# Side-chain changes in a minibinder against ribosomal protein uL10

The site on bacterial large ribosomal subunit protein uL10 posed a mixed chemical problem: a binder had to cover a long stretch of nonpolar helical surface while accommodating the charged side chains and exposed backbone around it. The starting minibinder, 65 residues long, laid two helices across this site. All structures and binding effects described here were computed, and none was measured.

Target sequence: MPLNLEQKQAVVAEVAEVAANAFSVVAAEYRGLTVVEMTELRQQARESGVYLRVVKNTLVRKAVENTDFECIQDALLGPLIVAFSMEDPGCAARLVKTFSKDHAKLETKFVSVSGQLLEASELERLSKLPTKDQAISMLMSVMKAPVEKFVRTLAEPHAKLVRTVDAVRVQKQAA

Starting binder sequence: GLRRELEAAAKRFLARAERAFEEFEELERRGGSEEEAERIYREVRREEKRLFNALIRYKAALESQ

Co-folded model of the target and the binder:
């Protein structure tokens, strides 16, 4: 179904906020996947901390302006599904790699991390990037910091954001 | 080296996150804006991304030895 202007603006805003906060992105060709396969992929993305969406390339180009993913604008060619890693830098790559093993129609076109556009061949390497738990373990050896503080600090800023936004909204409604 | 860079990135992230917790509490107290809260969060995420980038470089160097 085609989007009207208001819907397009909402999509751009949503993807832009995701892109501002994501660790990495994987873009893949998805044509040939069945509705059942797409539903399964979306479910696995939710479970893996991955923001997954089929979005027109023109909207994605606008959304990634002034983000670490601006580098991908010229690589957005053909119909693509985008997967943004939100929990750790490798989660989108792990999702797409694993799903592609059983679903050949999901074909990686490019990846991006650290402001750099990378070829599809880098998917394997990104899939092996540290998980959140692995990162904590490595940092403990370097910093000798208490585990509890580091775990909390990695998780709590998002929770505090949600609480603060709710508080501000309540105050606005009362005004 | 890369170990020192990683340690420095971790310290920066922890410091920025601790400051952000105080800023969020102030926004709740004085009734700041959603945009202000989102900016604070993005700054914490930027430091978190820098930390993971330093970790990635450190891990890659260990594997190449």
């Amino acid at each position: 179904m085609p989007l009207n202007l208001e819907q397009k603006q909402a999509v751009v805003a949503e993807v832009a906020e995701v892109a501002a906060n994501a660790f990495s992105v994987v873009a893949a060709e998805y044509r040939g996947l069945t509705v059942v396969e797409m539903t399964e992929l979306r479910q696995q993305a939710r479970e893996s901390g991955v923001y997954l969406r089929v979005v027109k390339n023109t909207l994605v180009r606008k959304a990634v302006e002034n983000t670490d993913f601006e580098c991908i604008q010229d690589a957005l060619l053909g119909p693509l599904i985008v997967a943004f890693s939100m929990e750790d830098p490798g989660c989108a790559a792990r999702l797409v790699k694993t799903f592609s093993k059983d679903h050949a129609k999901l074909e990686t076109k490019f990846v991006s991390v650290s402001g750099q556009l990378l070829e599809a061949s880098e998917l394997e390497r990104l899939s092996k990037l540290p998980t959140k738990d692995q990162a904590i373990s490595m940092l403990m050896s370097v910093m000798k910091a208490p585990v509890e503080k580091f775990v909390r600090t990695l998780a709590e800023p998002h929770a505090k954001l949600v609480r603060t936004v709710d508080a501000v909204r309540v105050q606005k409604q009362a005004a | 080296g890369l170990r020192r860079e990683l340690e420095a990135a971790a310290k920066r992230f922890l410091a920025r996150a601790e400051r952000a917790f105080e800023e969020f509490e102030e926004l709740e107290r004085r009734g700041g804006s959603e945009e202000e809260a989102e900016r604070i969060y993005r700054e914490v995420r930027r430091e978190e991304k820098r930390l993971f980038n330093a970790l990635i470089r450190y891990k890659a160097a260990l594997e190449s030895q």

Each design was made from the parent sequence, meaning the best binder up to that point. Changes were carried forward only where stated.

## L14V, E28Y and L55K

The predicted effect of L14V, E28Y and L55K was much weaker binding. In the parent, Leu14 had rested against target Phe150 and Thr153, Glu28 had hydrogen-bonded to target Thr164, and Leu55 had covered a nonpolar patch. The variant could not be placed reliably, so its contacts offered no way to divide the blame.

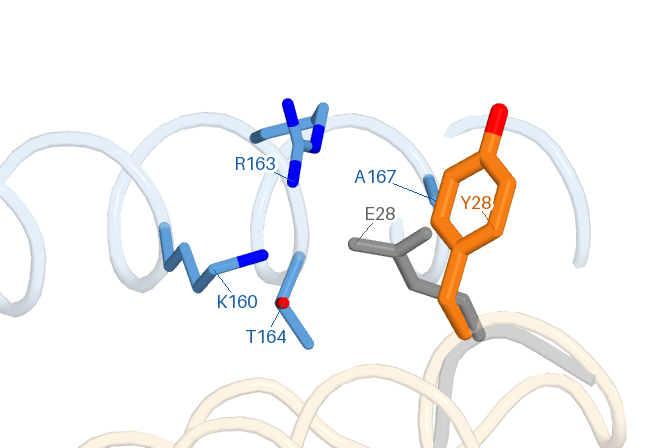
E28Y, with the variant laid onto the parent's pose, showing the old side chain in gray, the new in orange, and target Lys160, Arg163, Thr164 and Ala167 in blue. Dashes in these pictures mark polar contacts in a single prediction; the description keeps to bonds found in a majority of the models.

## L55K

Benchmarked against the parent sequence, L55K alone ranked far lower for predicted binding. Leu55, on the binder's second helix, had nestled against target Pro130, Ala135 and Met138, and lysine again left the binding arrangement uncertain. Burying a charge in this nonpolar patch was the likely cost, and could have sufficed to explain the previous result.

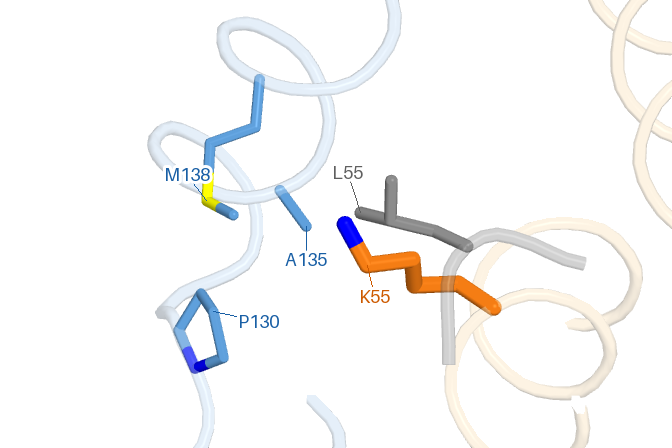
L55K beside target Pro130, Ala135 and Met138.

## K49H

With K49H, the binder's modelled hold on the target was essentially unchanged. Binder Lys49 had formed a salt bridge with target Asp68 and a hydrogen bond to the backbone of target Ala20. Histidine bonded to the target backbone at Asn21 instead and lay against its Ala22 and Phe23, apparently an even trade.

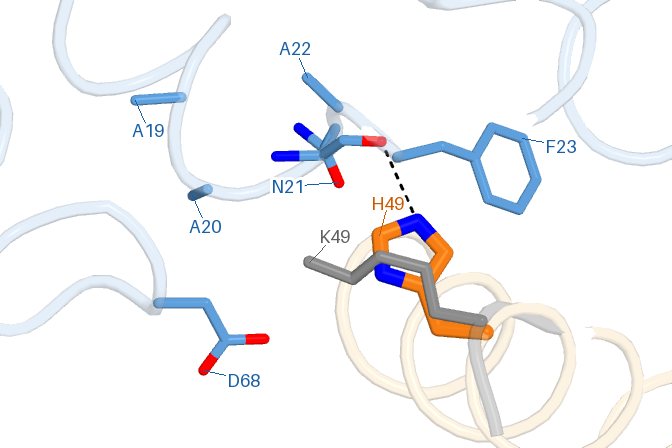
K49H with target Ala20, Asn21, Ala22, Phe23 and Asp68.

## F13S

The F13S variant, built from the parent sequence, was predicted to be the weaker binder. Phe13, on the binder's first helix, had covered target Thr153 and Leu154, whereas serine only grazed the leucine. The small polar side chain probably left that surface poorly filled.

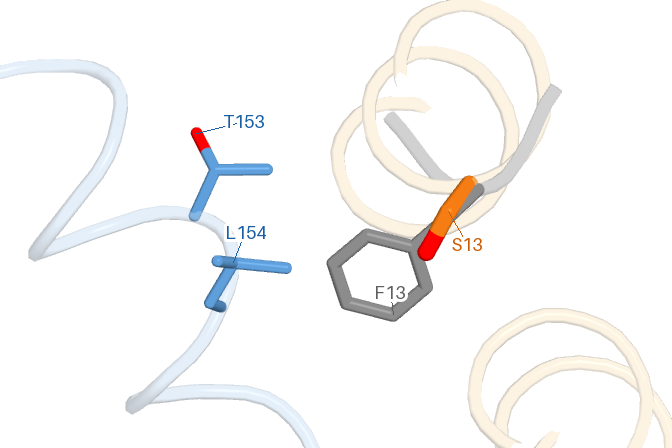
F13S opposite target Thr153 and Leu154.

## F13L, G32H and L51Y

Versus the parent sequence, F13L, G32H and L51Y together were predicted to bind worse. Binder Leu13 kept target Leu154 but lost Thr153, while His32, in the binder's loop, reached target Thr164, Ala167 and Val168. Binder Tyr51 added hydrogen bonds to the target backbone at Ala135 and Leu139. However, binder Arg3, Leu6 and Leu14 lost contacts, suggesting that the gains came at the expense of the first helix.

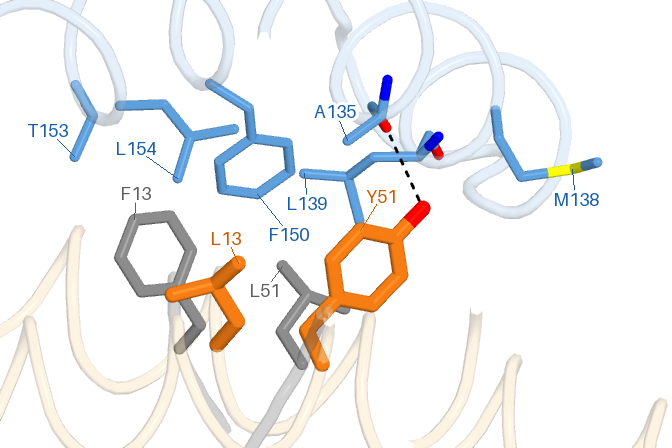
L51Y and F13L among target Ala135, Leu139, Thr153 and Leu154.

## F24E

As for F24E, it was predicted to bind much like the parent sequence. Binder Phe24 had lain across target Lys160, Leu161 and Thr164. Glutamate found no lasting partner, and binder Leu27 and Glu28 also let go of target Thr164. The contacts did not explain why these losses cost so little.

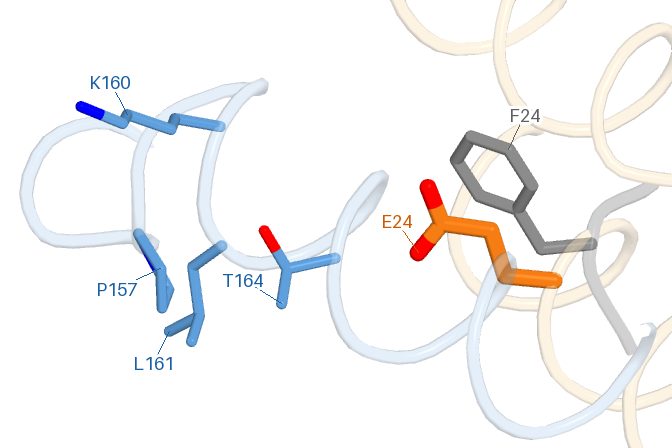
F24E near target Pro157, Lys160, Leu161 and Thr164.

## L14K

The expected effect of L14K was neither stronger nor weaker binding. Lysine gave up leucine's contact with target Phe150 and only brushed Thr153. Binder Phe13 picked up target Phe150, which may have compensated.

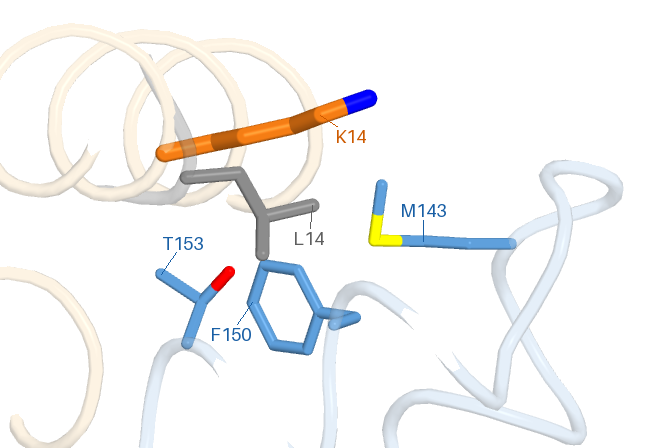
L14K alongside target Met143, Phe150 and Thr153.

## E25Y, F52N and N53Q

Compared with the parent sequence, the E25Y, F52N and N53Q variant ranked lower for predicted binding. Binder Phe52 had touched target Phe23, Pro89 and Ala135, of which asparagine retained only the proline. Binder Gln53 lost the hydrogen bond to target Ser114, and binder Tyr25 made no consistent contact. Loss of the aromatic ring at position 52 was a plausible cause, though it was not isolated.

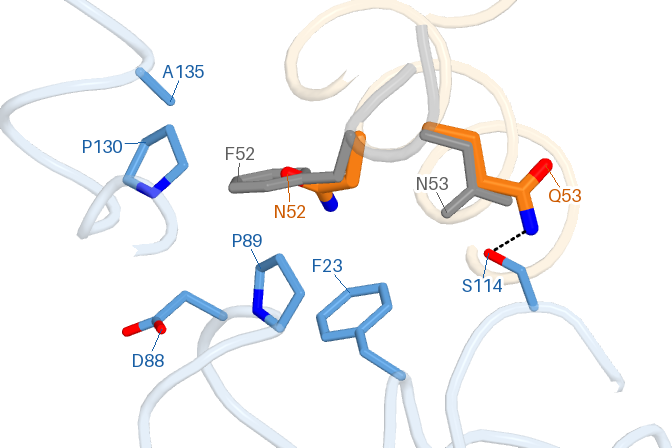
F52N and N53Q with target Phe23, Pro89, Ser114 and Ala135.

## Y41Q and E48I

With Y41Q and E48I, the predicted hold loosened sharply. Binder Tyr41 had sat among target Asn21, Pro157, His158 and Leu161, and binder Glu48 against target Phe23 and Leu154. No dependable model of the complex emerged, and either change could have been responsible.

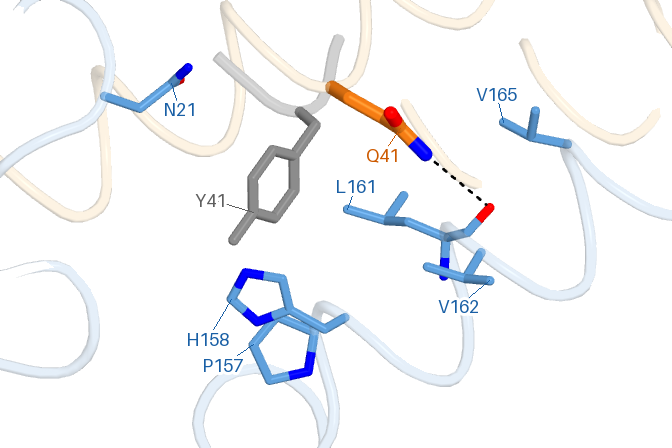
Y41Q among target Asn21, Pro157, His158 and Leu161.

## F52W

Built from the parent sequence, the F52W variant was computed to be the stronger binder. Tryptophan preserved the contacts with target Phe23, Pro89 and Ala135 and extended to Asp88, Pro130 and Lys132. Nearby, binder Leu55 gained target Leu139. The larger ring system probably filled space that phenylalanine had left open between the target's loops and helix. F52W was carried forward.

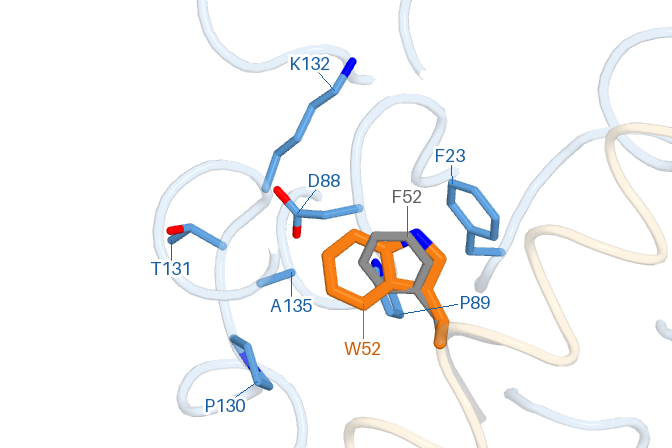
F52W with target Phe23, Asp88, Pro89, Pro130, Lys132 and Ala135.

## E7Y and E48K

Versus the new parent sequence, E7Y with E48K was predicted to bind worse. Binder Tyr7 leaned on target Val142 and Met143, where glutamate had made little contact, and binder Lys48 added a hydrogen bond to the backbone of target Leu154. Elsewhere, binder Tyr41 lost a hydrogen bond to target His158, and binder Arg42 its salt bridge with target Glu17. Those losses may have outweighed the local gains.

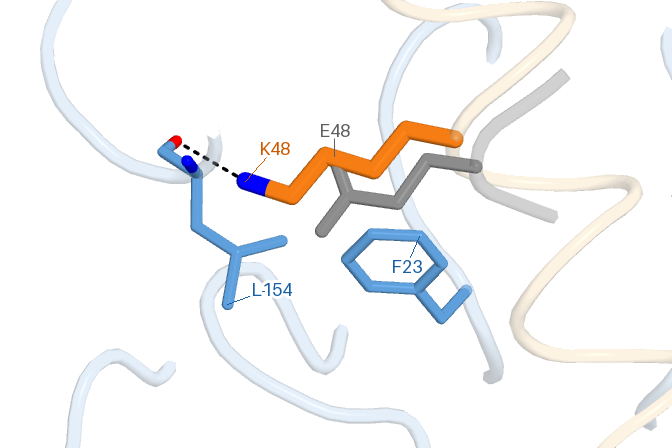
E48K beside target Phe23 and Leu154.

## F21K and Y41F

As for F21K with Y41F, the pair was predicted to bind the target more tightly. At binder position 21, packing against target Glu156, Pro157 and Lys160 gave way to a salt bridge with Glu156. Binder Phe41 still fitted among target Asn21, Pro157, His158 and Leu161, suggesting that the ring mattered more than tyrosine's hydrogen bond. Neither change was tested alone, and both were carried forward.

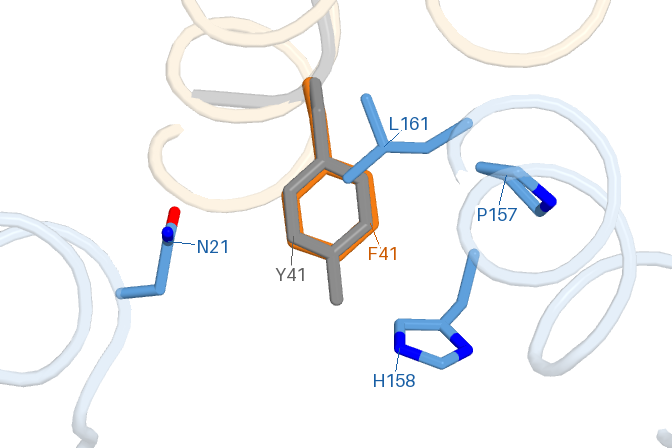
Y41F among target Asn21, Pro157, His158 and Leu161.

## R3K and E7Q

R3K and E7Q together left predicted binding neither stronger nor weaker. Binder Lys3 stayed against target Val142 but lost arginine's hydrogen bond to its backbone. Binder Gln7 supplied such a bond instead and also touched target Met143.

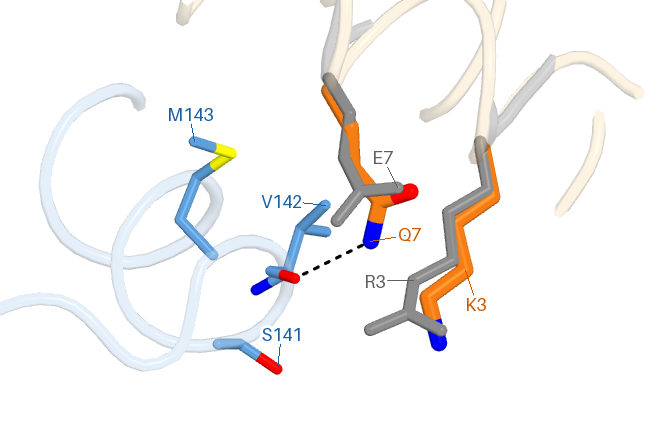
E7Q and R3K near target Ser141, Val142 and Met143.

## L6G and G31A

Benchmarked against the parent sequence, L6G with G31A ranked far lower for computed binding. Binder Leu6 had covered target Leu139 and Val142, and the backbone of binder Gly31 had hydrogen-bonded to target Gln171. Neither replacement maintained contact, and the binder shifted on the target. Glycine can destabilize a helix and alanine can strain a turn suited to glycine, so either change may have contributed.

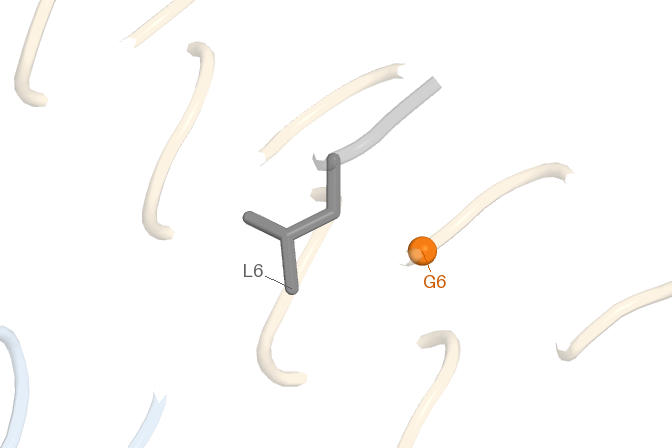
L6G, with the parent binder laid onto the new pose and no target residue near enough to draw.

## F41E

With F41E, the modelled hold on the target loosened greatly. Glutamate abandoned the ring's contacts with target Asn21, Pro157, His158 and Leu161 and sat near the negatively charged target Glu17. Binder Phe13, Lys21 and Phe24 also lost interactions. Lost packing, perhaps compounded by repulsion, was the likely reason.

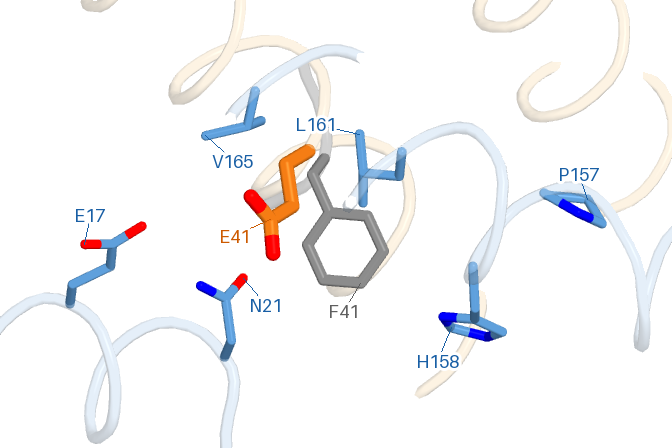
F41E with target Glu17, Asn21, Pro157, His158 and Leu161.

## R3K

The R3K variant, built from the parent sequence, was predicted to be neither stronger nor weaker. Lysine again touched target Val142 without bonding to its backbone. With no binder Gln7 to compensate this time, that hydrogen bond appeared dispensable.

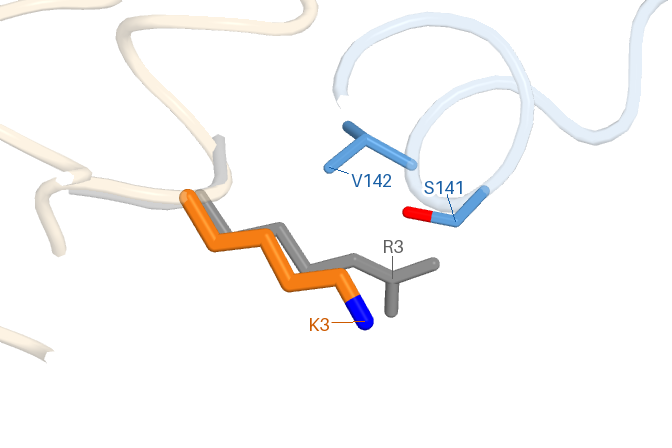
R3K next to target Ser141 and Val142.

## F41L

Versus the parent sequence, F41L was predicted to bind far worse. Leucine reached target Leu161 but no longer Asn21, Pro157 or His158, and the binder's salt bridges to target Glu156 and Lys160 disappeared. Since an uncharged replacement also fared badly, the position seemed to need the size and flat shape of an aromatic ring.

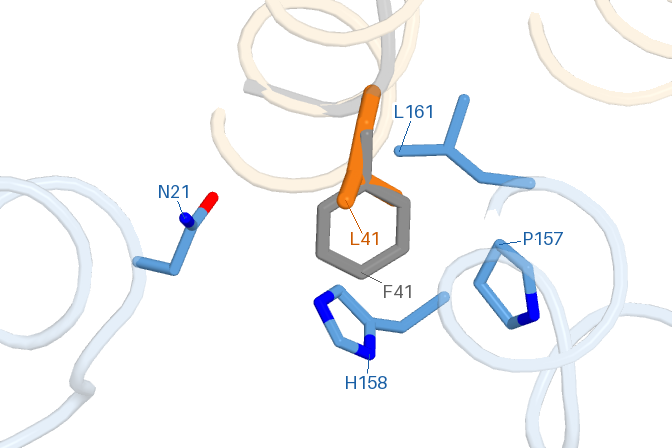
F41L among target Asn21, Pro157, His158 and Leu161.

## F24L

As for F24L, it was expected to bind the target more loosely. Leucine kept target Lys160 and Thr164 but lost Leu161, and binder Glu25 lost its salt bridge with target Lys160. Reduced packing could not alone explain the result, because F24E had shed more in an earlier parent without a clear penalty.

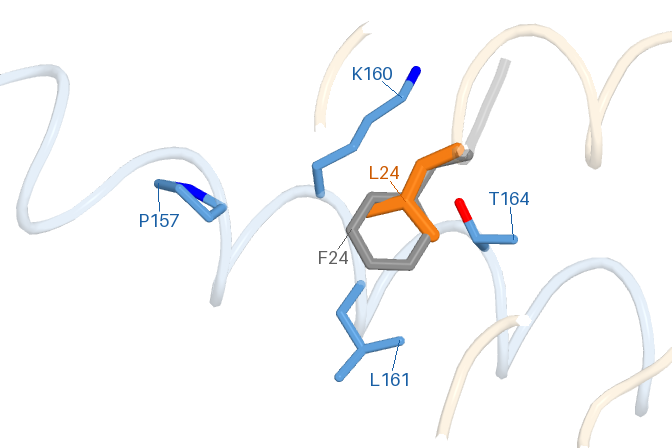
F24L near target Pro157, Lys160, Leu161 and Thr164.

## L14M, E38R and N53L

The predicted effect of L14M, E38R and N53L was stronger binding. Binder Met14 kept target Phe150 and Thr153 and added Lys149. Binder Arg38 removed a like-charge pairing with target Glu17 but introduced another with target Arg169. Binder Leu53 gave up the hydrogen bond to target Ser114, and binder Lys21 lost its salt bridge. Wider packing or relieved repulsion may have helped, but no change could be credited alone. All three were kept.

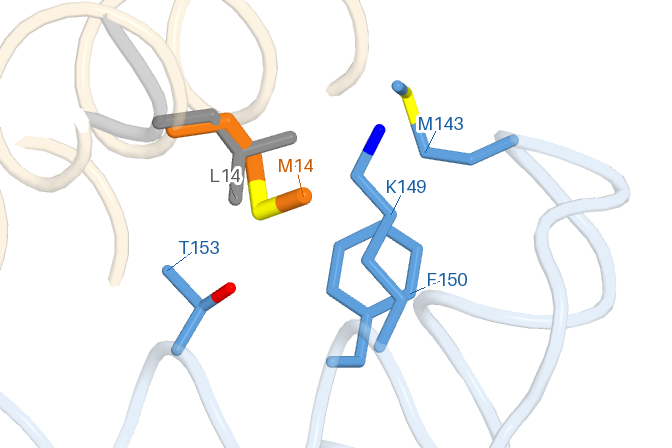
L14M alongside target Met143, Lys149, Phe150 and Thr153.

## L14M, F21K, E38R, Y41F, F52W and N53L combined

That design was the best overall. It ranked far above the starting binder for predicted binding, and its interface was modelled with confidence.

Final binder sequence: GLRRELEAAAKRFMARAERAKEEFEELERRGGSEEEARRIFREVRREEKRLWLALIRYKAALESQ

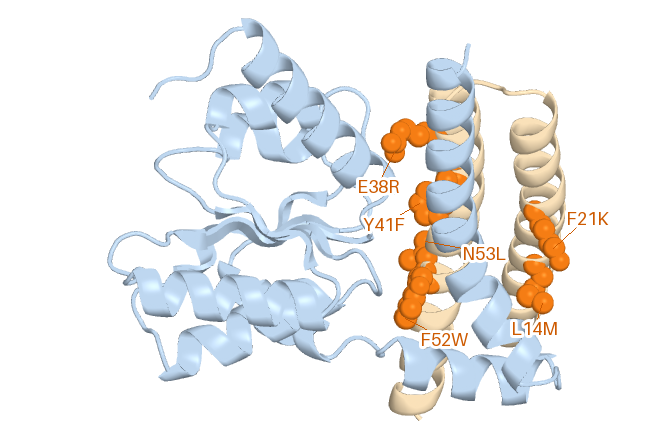
The final complex, with the target in pale blue, the binder in pale orange and side chains that differ from the start as orange spheres.

## What the predictions favored

The predictions favored nonpolar anchors on the binder's second helix: an aromatic ring at position 41 against target Pro157, His158 and Leu161, tryptophan at 52 among target Phe23, Pro89 and Ala135, and leucine at 55 beside target Met138. On the first helix, they supported keeping binder Phe13 and, less certainly, Leu6.

Binder positions 3, 14 and 49 tolerated some substitution, while position 24 accepted glutamate but not leucine, for unclear reasons. Binder Met14, Lys21, Arg38 and Leu53 were favored only as parts of combinations.

The changes to avoid were lysine at binder position 55, glutamate or leucine at 41, and a small polar residue at 13. Added hydrogen bonds did not reliably improve predicted binding, and filling the target's nonpolar surfaces with side chains of matching size and shape appeared to matter more.